Student: The target is caspase 8, a protease that initiates apoptosis. The site is a mostly helical surface mixing hydrophobic and charged side chains, and the binder is a nanobody.

The target segment is: MDFSRNLYDIGEQLDSEDLASLKFLSLDYIPQRKQEPIKDALMLFQRLQEKRMLEESNLSFLKELLFRINRLDLLITYLNTRKEEMERELQTPGRAQISAYSFSPP

The starting nanobody is: ELQLVESGGGLVQAGGSLTVSCAASGFTLSDDVNGWSRQAPGKERELVAFITRSGKIGYEDTVKGRFTISRDNAKNTLYLQMNSLKPEDTAMYYCARVDVDNIGYIYWGQGTQVTVSG

The two are predicted to dock like this:
């Protein structure tokens, strides 16, 4: 599977409510001021890649994002990940990346 | 004028309960994603809970099972019911409006203080 193609395809399936929710859930890592130029999901994914939160070898944050906005269809289709797998992983203390601990900007 | 006004904060004993409210005016809460964040002294602001336009709900792991977010559309008011409170829940609690039509721009209320003693 081509990583860049999967990100493109996921991004094309996300609507405006999805994008708003993803930006809100990413707030701990992308401060509101830096979110203002982000106009679509692909731009959001690029910012996450620049922060090393999204790489071919590290899809865990993207999976958590999609799970929390209830896009289970995208998890299965593009990331080969089932709901039950996410429920098990996120029940483990310290594994959730959203809202647990924020990273301060300098 | 568009406003988010939090209320209901206060001092409560550990193990107690408290509900904070966020009254919205000038816009309809159910048209957007809404949420609660909190900031403890000397800490970063953290997301606590959110509710989407369609009513889907998410919680930060340390509050899951103790806190309940809800929205009363008739009153245009967002709530956070907090049970089994712990000293580490002490924070300023902020209501958020995530404006779906403005590419997710976030409006914040002024906050309401919750202090858990014991």
């Amino acid at each position: 599977m081509d990583f860049s193609r999967n990100l493109y395809d996921i991004g094309e399936q996300l609507d405006s409510e999805d994008l708003a929710s993803l930006k809100f859930l990413s707030l701990d890592y992308i401060p509101q001021r830096k979110q203002e130029p982000i106009k679509d999901a692909l731009m959001l994914f690029q910012r996450l890649q620049e922060k090393r939160m999204l790489e071919e070898s590290n899809l865990s944050f993207l999976k958590e994002l999609l799970f929390r906005i209830n896009r289970l269809d995208l998890l299965i289709t593009y990331l080969n990940t089932r709901k039950e797998e996410m429920e098990r992983e996120l029940q483990t203390p310290g594994r959730a990346q959203i809202s647990a601990y924020s990273f301060s900007p300098p | 004028e568009l406003q988010l006004v939090e209320s209901g904060g206060g001092l409560v004993q550990a193990g107690g309960s408290l509900t904070v409210s966020c009254a919205a005016s000038g816009f309809t809460l159910s048209d957007d994603v809404n949420g609660w964040s909190r900031q403890a002294p000397g800490k970063e602001r953290e997301l606590v809970a959110f509710i989407t336009r369609s009513g889907k709900i998410g919680y930060e792991d340390t509050v899951k099972g103790r806190f309940t977010i809800s929205r009363d559309n008739a009153k245009n008011t967002l709530y956070l019911q907090m049970n089994s409170l712990k000293p580490e829940d002490t924070a300023m609690y902020y209501c958020a409006r995530v404006d779906v039509d403005n590419i997710g721009y976030i409006y914040w209320g002024q906050g309401t203080q919750v202090t858990v003693s014991g």

How do they meet?

Tutor: Every structure and binding effect here is computed, not measured. Numbering runs sequentially along each chain, without an antibody scheme. The binder's Leu47 in the framework, Phe50 in CDR2, and Ala96, Val98 and Ile106 in CDR3 gather around target Phe24. Binder Arg53 and Val100 meet target Glu17, while binder Asp61 forms a salt bridge with target Arg68. This is our initial baseline, the running best on which each design is built and against which it is judged.

Student: What does Val33→Tyr do in CDR1?

Tutor: It is predicted to be strongly deleterious. Valine only grazes target Glu17 and Ser21, and the tyrosine design has no reliable placement on the target. A light contact need not mean spare room, and the large ring may simply not fit.

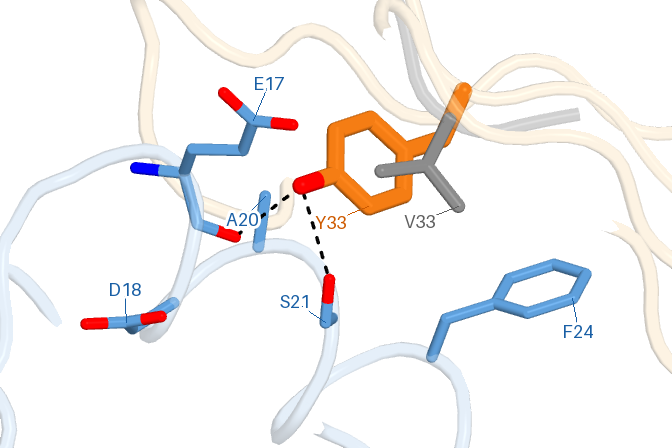
Val33→Tyr, with the old side chain gray, the new one orange and target residues blue, including Glu17, Ser21 and Phe24. Only one of the repeated predictions is pictured each time, with dashes for its possible hydrogen bonds; only those that persist from model to model count as bonds in the text.

Student: And Tyr105→Arg in CDR3?

Tutor: That substitution is predicted to be deleterious. Tyrosine brushes target Gln32 and Glu36. Arginine could in principle pair with the glutamate, but the modelled complex is too uncertain to support that. Perhaps the ring offers something a flexible, charged chain cannot.

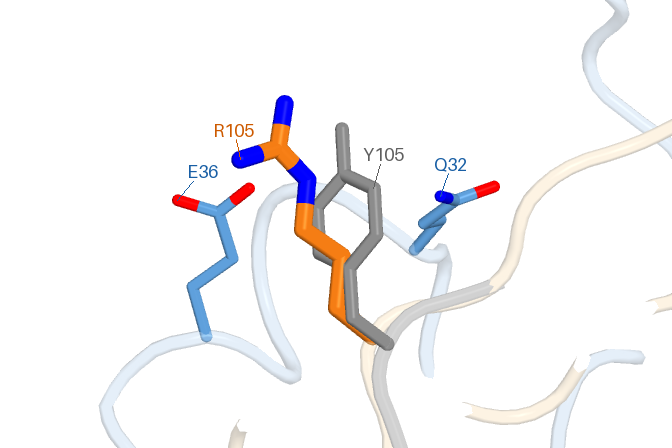
Tyr105→Arg beside target Gln32 and Glu36.

Student: What about its neighbour, Gly104→Leu?

Tutor: The predicted effect is strongly deleterious. This CDR3 glycine lies just within reach of target Ala20, and with leucine no dependable arrangement emerges. The loop may need glycine's small size or its unusual backbone freedom.

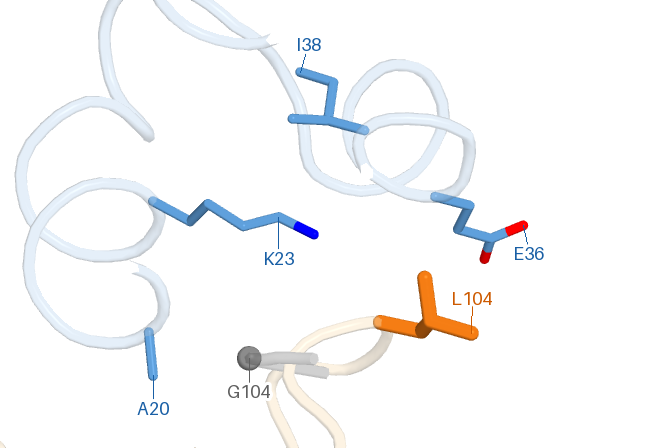
Gly104→Leu laid onto the earlier design's pose, near target Ala20, Lys23, Glu36 and Ile38.

Student: How does Ile103→Leu fare?

Tutor: It is predicted to be neutral, so the baseline keeps isoleucine. Either CDR3 residue rests against target Lys39 and hydrogen-bonds through its backbone to target Lys23, as seems reasonable for two isomers. Contacts appear elsewhere, including a bond from the binder's Ser54 backbone to target Glu17, without a net benefit.

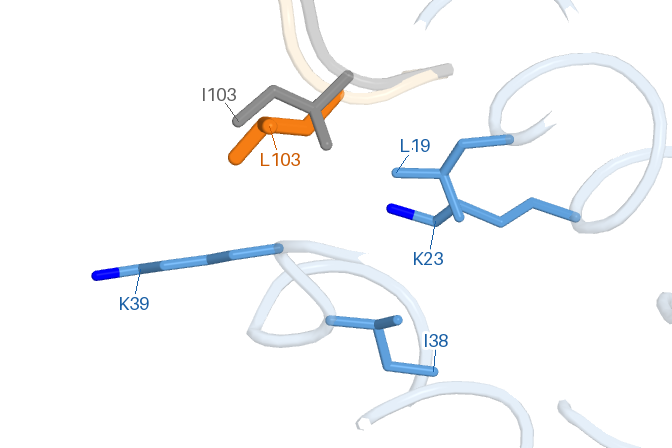
Ile103→Leu with target Leu19, Lys23, Ile38 and Lys39.

Student: In CDR2, what happens with Arg53→Tyr?

Tutor: This is predicted to be highly deleterious. Arginine lies against target Glu17 and makes a backbone hydrogen bond to it, whereas the tyrosine design cannot be placed with confidence. Losing a positive charge beside that acidic residue is a plausible cause.

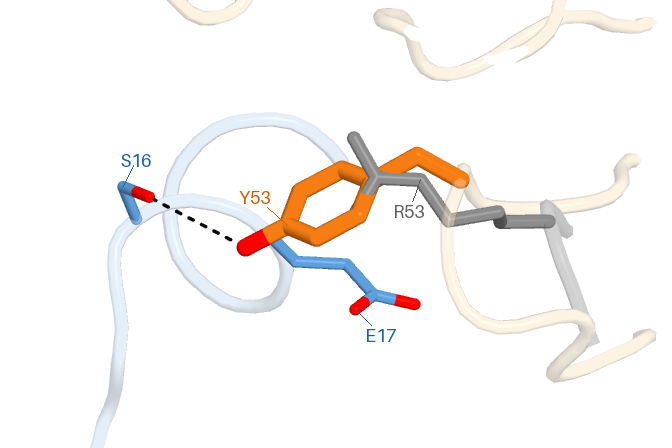
Arg53→Tyr near target Ser16 and Glu17.

Student: What does Tyr105→Ile give?

Tutor: A strongly deleterious prediction. Tyrosine's light contact with target Gln32 and Glu36 gives way to an uncertain complex, and such slight contact hardly explains so large a penalty. Isoleucine lacks the flat ring and branches close to the backbone, which might disturb CDR3.

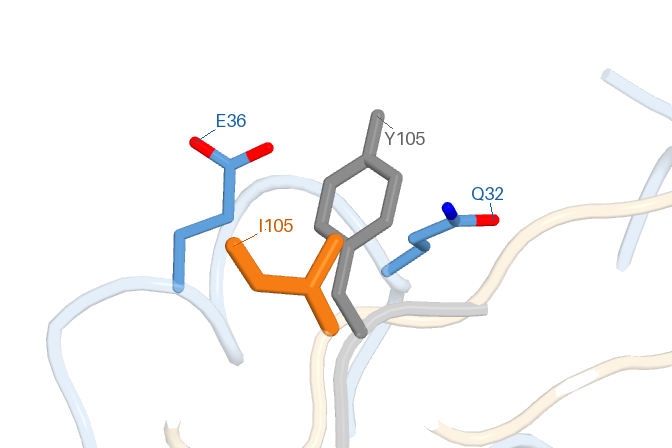
Tyr105→Ile next to target Gln32 and Glu36.

Student: And Thr52→His?

Tutor: It is predicted to be severely deleterious. This CDR2 threonine skims target Glu17 and Ser21, and histidine leaves the binder's position unresolved. As at binder position 33, I suspect a ring is too bulky beside this stretch of helix.

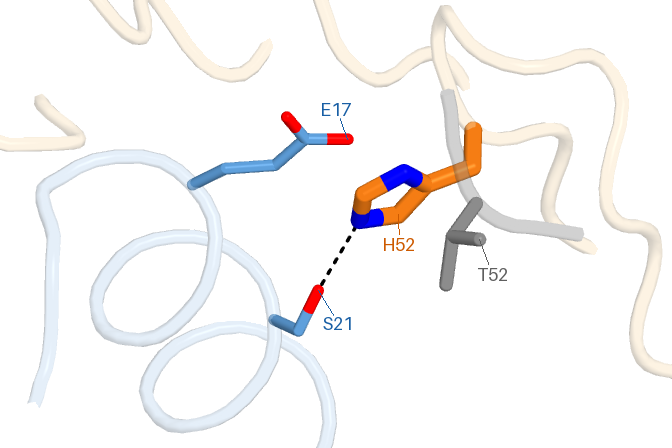
Thr52→His by target Glu17 and Ser21.

Student: What comes of Phe50→Gln?

Tutor: The substitution is predicted to be strongly deleterious. The CDR2 phenylalanine presses against target Phe24 and Arg68, both good partners for an aromatic face. Glutamine yields no trustworthy complex, probably because a polar amide replaces that broad nonpolar surface poorly.

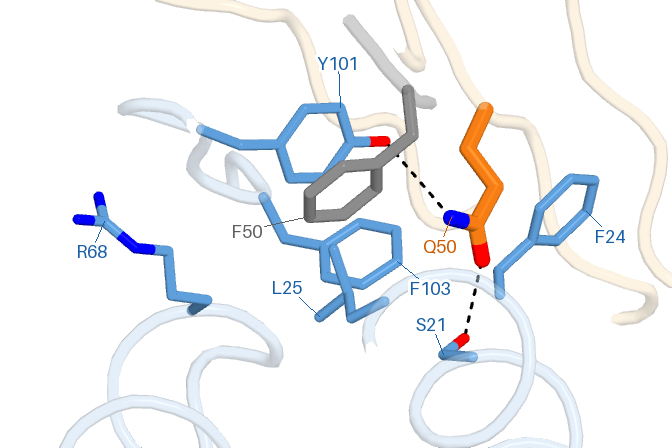
Phe50→Gln among target residues including Phe24, Leu25 and Arg68.

Student: How about Ile106→Phe in CDR3?

Tutor: That is predicted to be highly deleterious. Isoleucine nestles against target Phe24 and Leu27 while its backbone hydrogen-bonds to target Gln32. Phenylalanine is also hydrophobic, yet the design finds no convincing fit, suggesting that size or shape matters here.

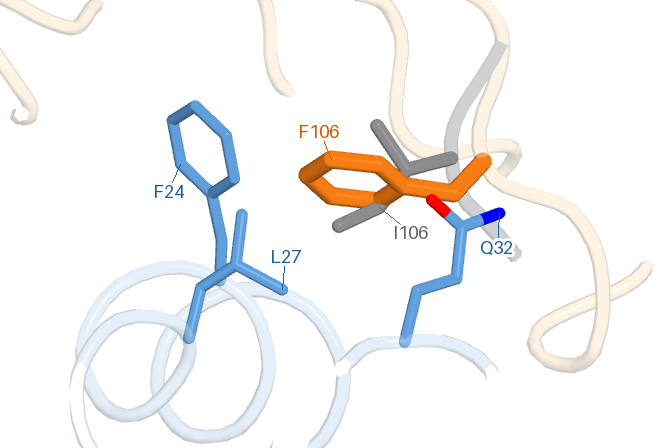
Ile106→Phe overlaid on the earlier design's pose, with target Phe24, Leu27 and Gln32.

Student: What is the effect of Val100→Asn?

Tutor: Strongly deleterious, by prediction. This CDR3 valine sits against target Ser16 and Glu17. Asparagine might seem suited to such polar neighbours, but its contacts cannot be assigned reliably. Polar residues have carbon surfaces too, and valine may cover them without needing precise hydrogen-bond geometry.

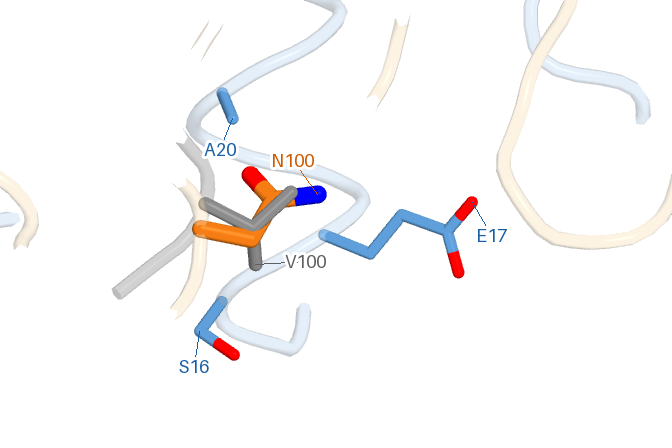
Val100→Asn superimposed on the earlier design's pose, near target Ser16, Glu17 and Ala20.

Student: And Ile106→Leu?

Tutor: It is predicted to be deleterious, though less so than phenylalanine. The complex becomes uncertain, so I cannot say whether the contacts with target Phe24, Leu27 and Gln32 survive. Leucine keeps the volume but moves the branch, which points to a preference for isoleucine's shape.

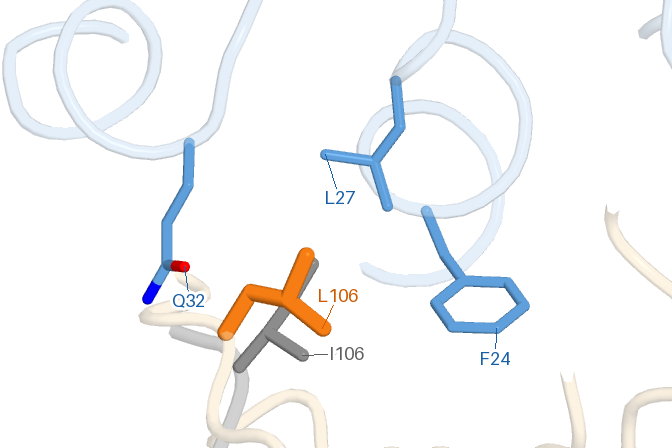
Ile106→Leu beside target Phe24, Leu27 and Gln32.

Student: How does Phe50→Leu compare with the baseline?

Tutor: Leucine is predicted to be strongly deleterious. The ring that meets target Phe24 and Arg68 is gone, and no well-defined interface remains. Taken with glutamine, this suggests the position needs aromatic breadth as well as hydrophobicity.

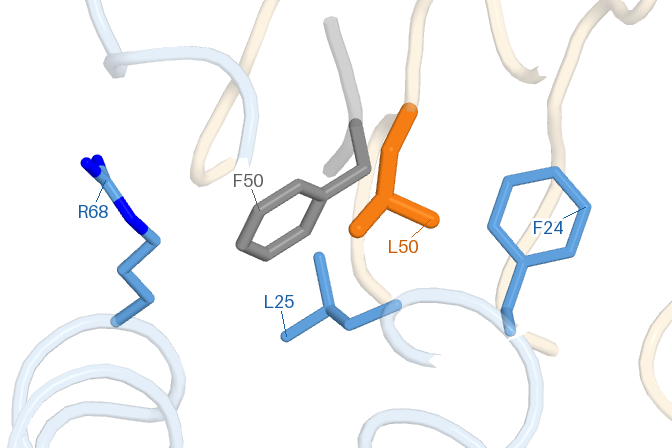
Phe50→Leu with target Phe24, Leu25 and Arg68.

Student: What about Arg53→His?

Tutor: The prediction is deleterious, though milder than for tyrosine. Arginine's contacts with target Glu17 have no dependable counterpart in this design. Histidine is shorter and mostly uncharged at neutral pH, so both substitutions fit a preference for a long, positive side chain.

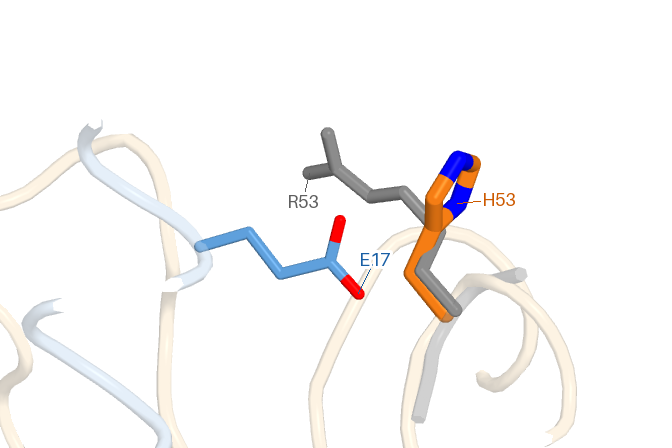
Arg53→His near target Glu17.

Student: And Ile106→Arg?

Tutor: It is predicted to be severely deleterious. The binder has no settled placement, plausibly because a long, charged chain is costly where isoleucine meets the hydrophobic target Phe24 and Leu27. The baseline is still the starting sequence.

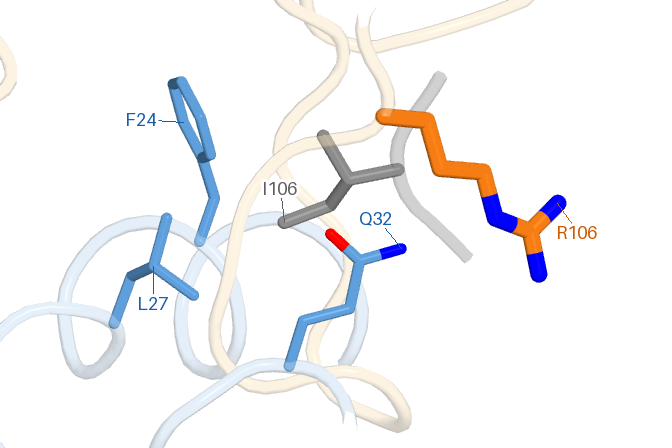
Ile106→Arg laid onto the earlier design's pose, by target Phe24, Leu27 and Gln32.

Student: What happens with Ile103→Tyr?

Tutor: It is predicted to be beneficial, and this design becomes the baseline. Tyrosine keeps the backbone hydrogen bond to target Lys23 and the packing against target Lys39. Its ring may suit lysine's long chain and charged tip better than isoleucine or leucine does. The binder's Ser54 backbone also gains a bond to target Glu17, but that appears in the neutral leucine design too, so it is unlikely to be the whole explanation.

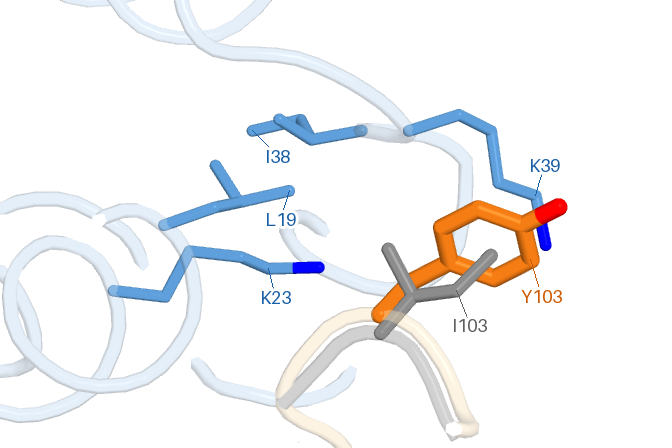
Ile103→Tyr with target Leu19, Lys23, Ile38 and Lys39.

Student: With Tyr103 in place, what does Tyr105→Phe do?

Tutor: This one is predicted to be neutral, and Tyr105 stays. In this baseline the tyrosine rests on target Glu36, while phenylalanine only brushes target Gln32 and Glu36. Binder Leu47 adds contact with target Tyr101. Considering arginine and isoleucine as well, the ring seems to matter more than its hydroxyl.

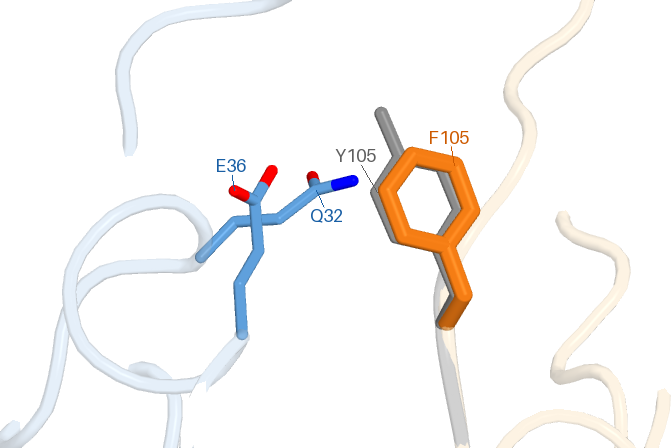
Tyr105→Phe alongside target Gln32 and Glu36.

Student: How about Gly58→Asn in CDR2?

Tutor: Asparagine is predicted to be strongly beneficial and joins Tyr103 in the baseline. Glycine has no consistent target contact, whereas asparagine lies against target Arg68 and hydrogen-bonds to its backbone. That added polar anchor probably accounts for the gain. Meanwhile binder Phe50 picks up target Ser21, and packing is lost between binder Arg53 and target Glu17, and between binder Glu60 and target Ser99.

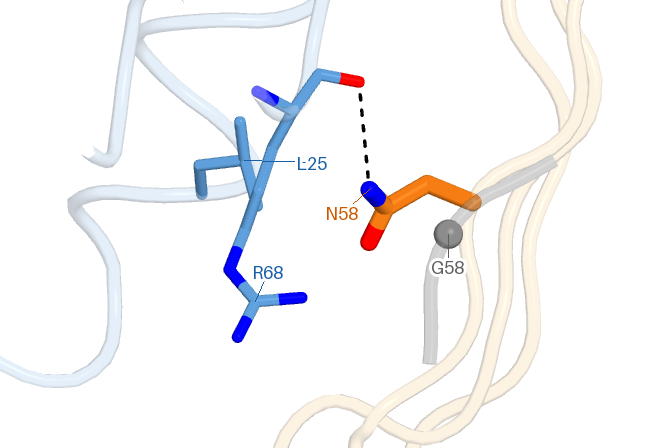
Gly58→Asn near target Leu25 and Arg68.

Student: And Tyr59→Asp beside it?

Tutor: It is predicted to be beneficial and is carried forward. Tyrosine only grazes target Arg68, and aspartate makes no lasting target contact, but the binder shifts. The backbone of binder Leu47 gains hydrogen bonds to target Ser99 and the backbone of target Ala100, and binder Arg53 again rests against target Glu17. Binder Phe50 loses target Ser21, and binder Thr52 loses the hydrogen bond and packing it has with target Glu17 in the preceding baseline. The benefit looks indirect, since aspartate's own contacts cannot explain it.

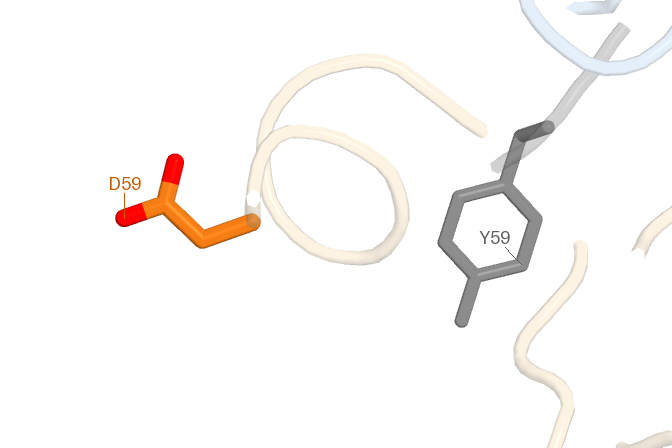
Tyr59→Asp, with the old binder laid onto the new pose and no target residue close enough to be drawn.

Student: Which design ranks best overall?

Tutor: Gly58→Asn/Tyr59→Asp/Ile103→Tyr. Together these substitutions are predicted to be strongly beneficial relative to the start, with a confidently modelled interface. In this complex, binder Asn58 touches target Phe67 and Arg68, its hydrogen bond now going to the Phe67 backbone, and binder Arg53 forms a salt bridge with target Glu17.

Its sequence is: ELQLVESGGGLVQAGGSLTVSCAASGFTLSDDVNGWSRQAPGKERELVAFITRSGKINDEDTVKGRFTISRDNAKNTLYLQMNSLKPEDTAMYYCARVDVDNYGYIYWGQGTQVTVSG

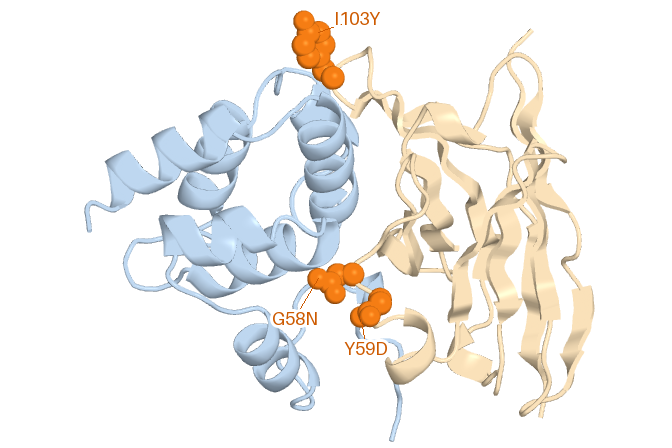
The whole final complex, with the target pale blue, the binder pale orange and the side chains of Gly58→Asn/Tyr59→Asp/Ile103→Tyr as orange spheres.

Student: So what does this target want from a binder?

Tutor: The predictions favor a closely fitted hydrophobic centre over target Phe24, Leu25 and Leu27, with phenylalanine at binder position 50 and isoleucine at 106. Binder Leu47, Ala96, Val98 and Trp108 complete that surface, though no substitution tests them. Around it, they favor binder Arg53 and Val100 at target Glu17, binder Tyr103 against target Lys39, and an aromatic ring at binder position 105. They also favor binder Asn58 reaching the target backbone and, in its company, Asp59, which seems to act indirectly.

They argue against added bulk at binder positions 33, 52 and 104, removing the ring at 50 or 105, giving up the charge at 53, a polar amide at 100, and reshaping 106, even to an isomer.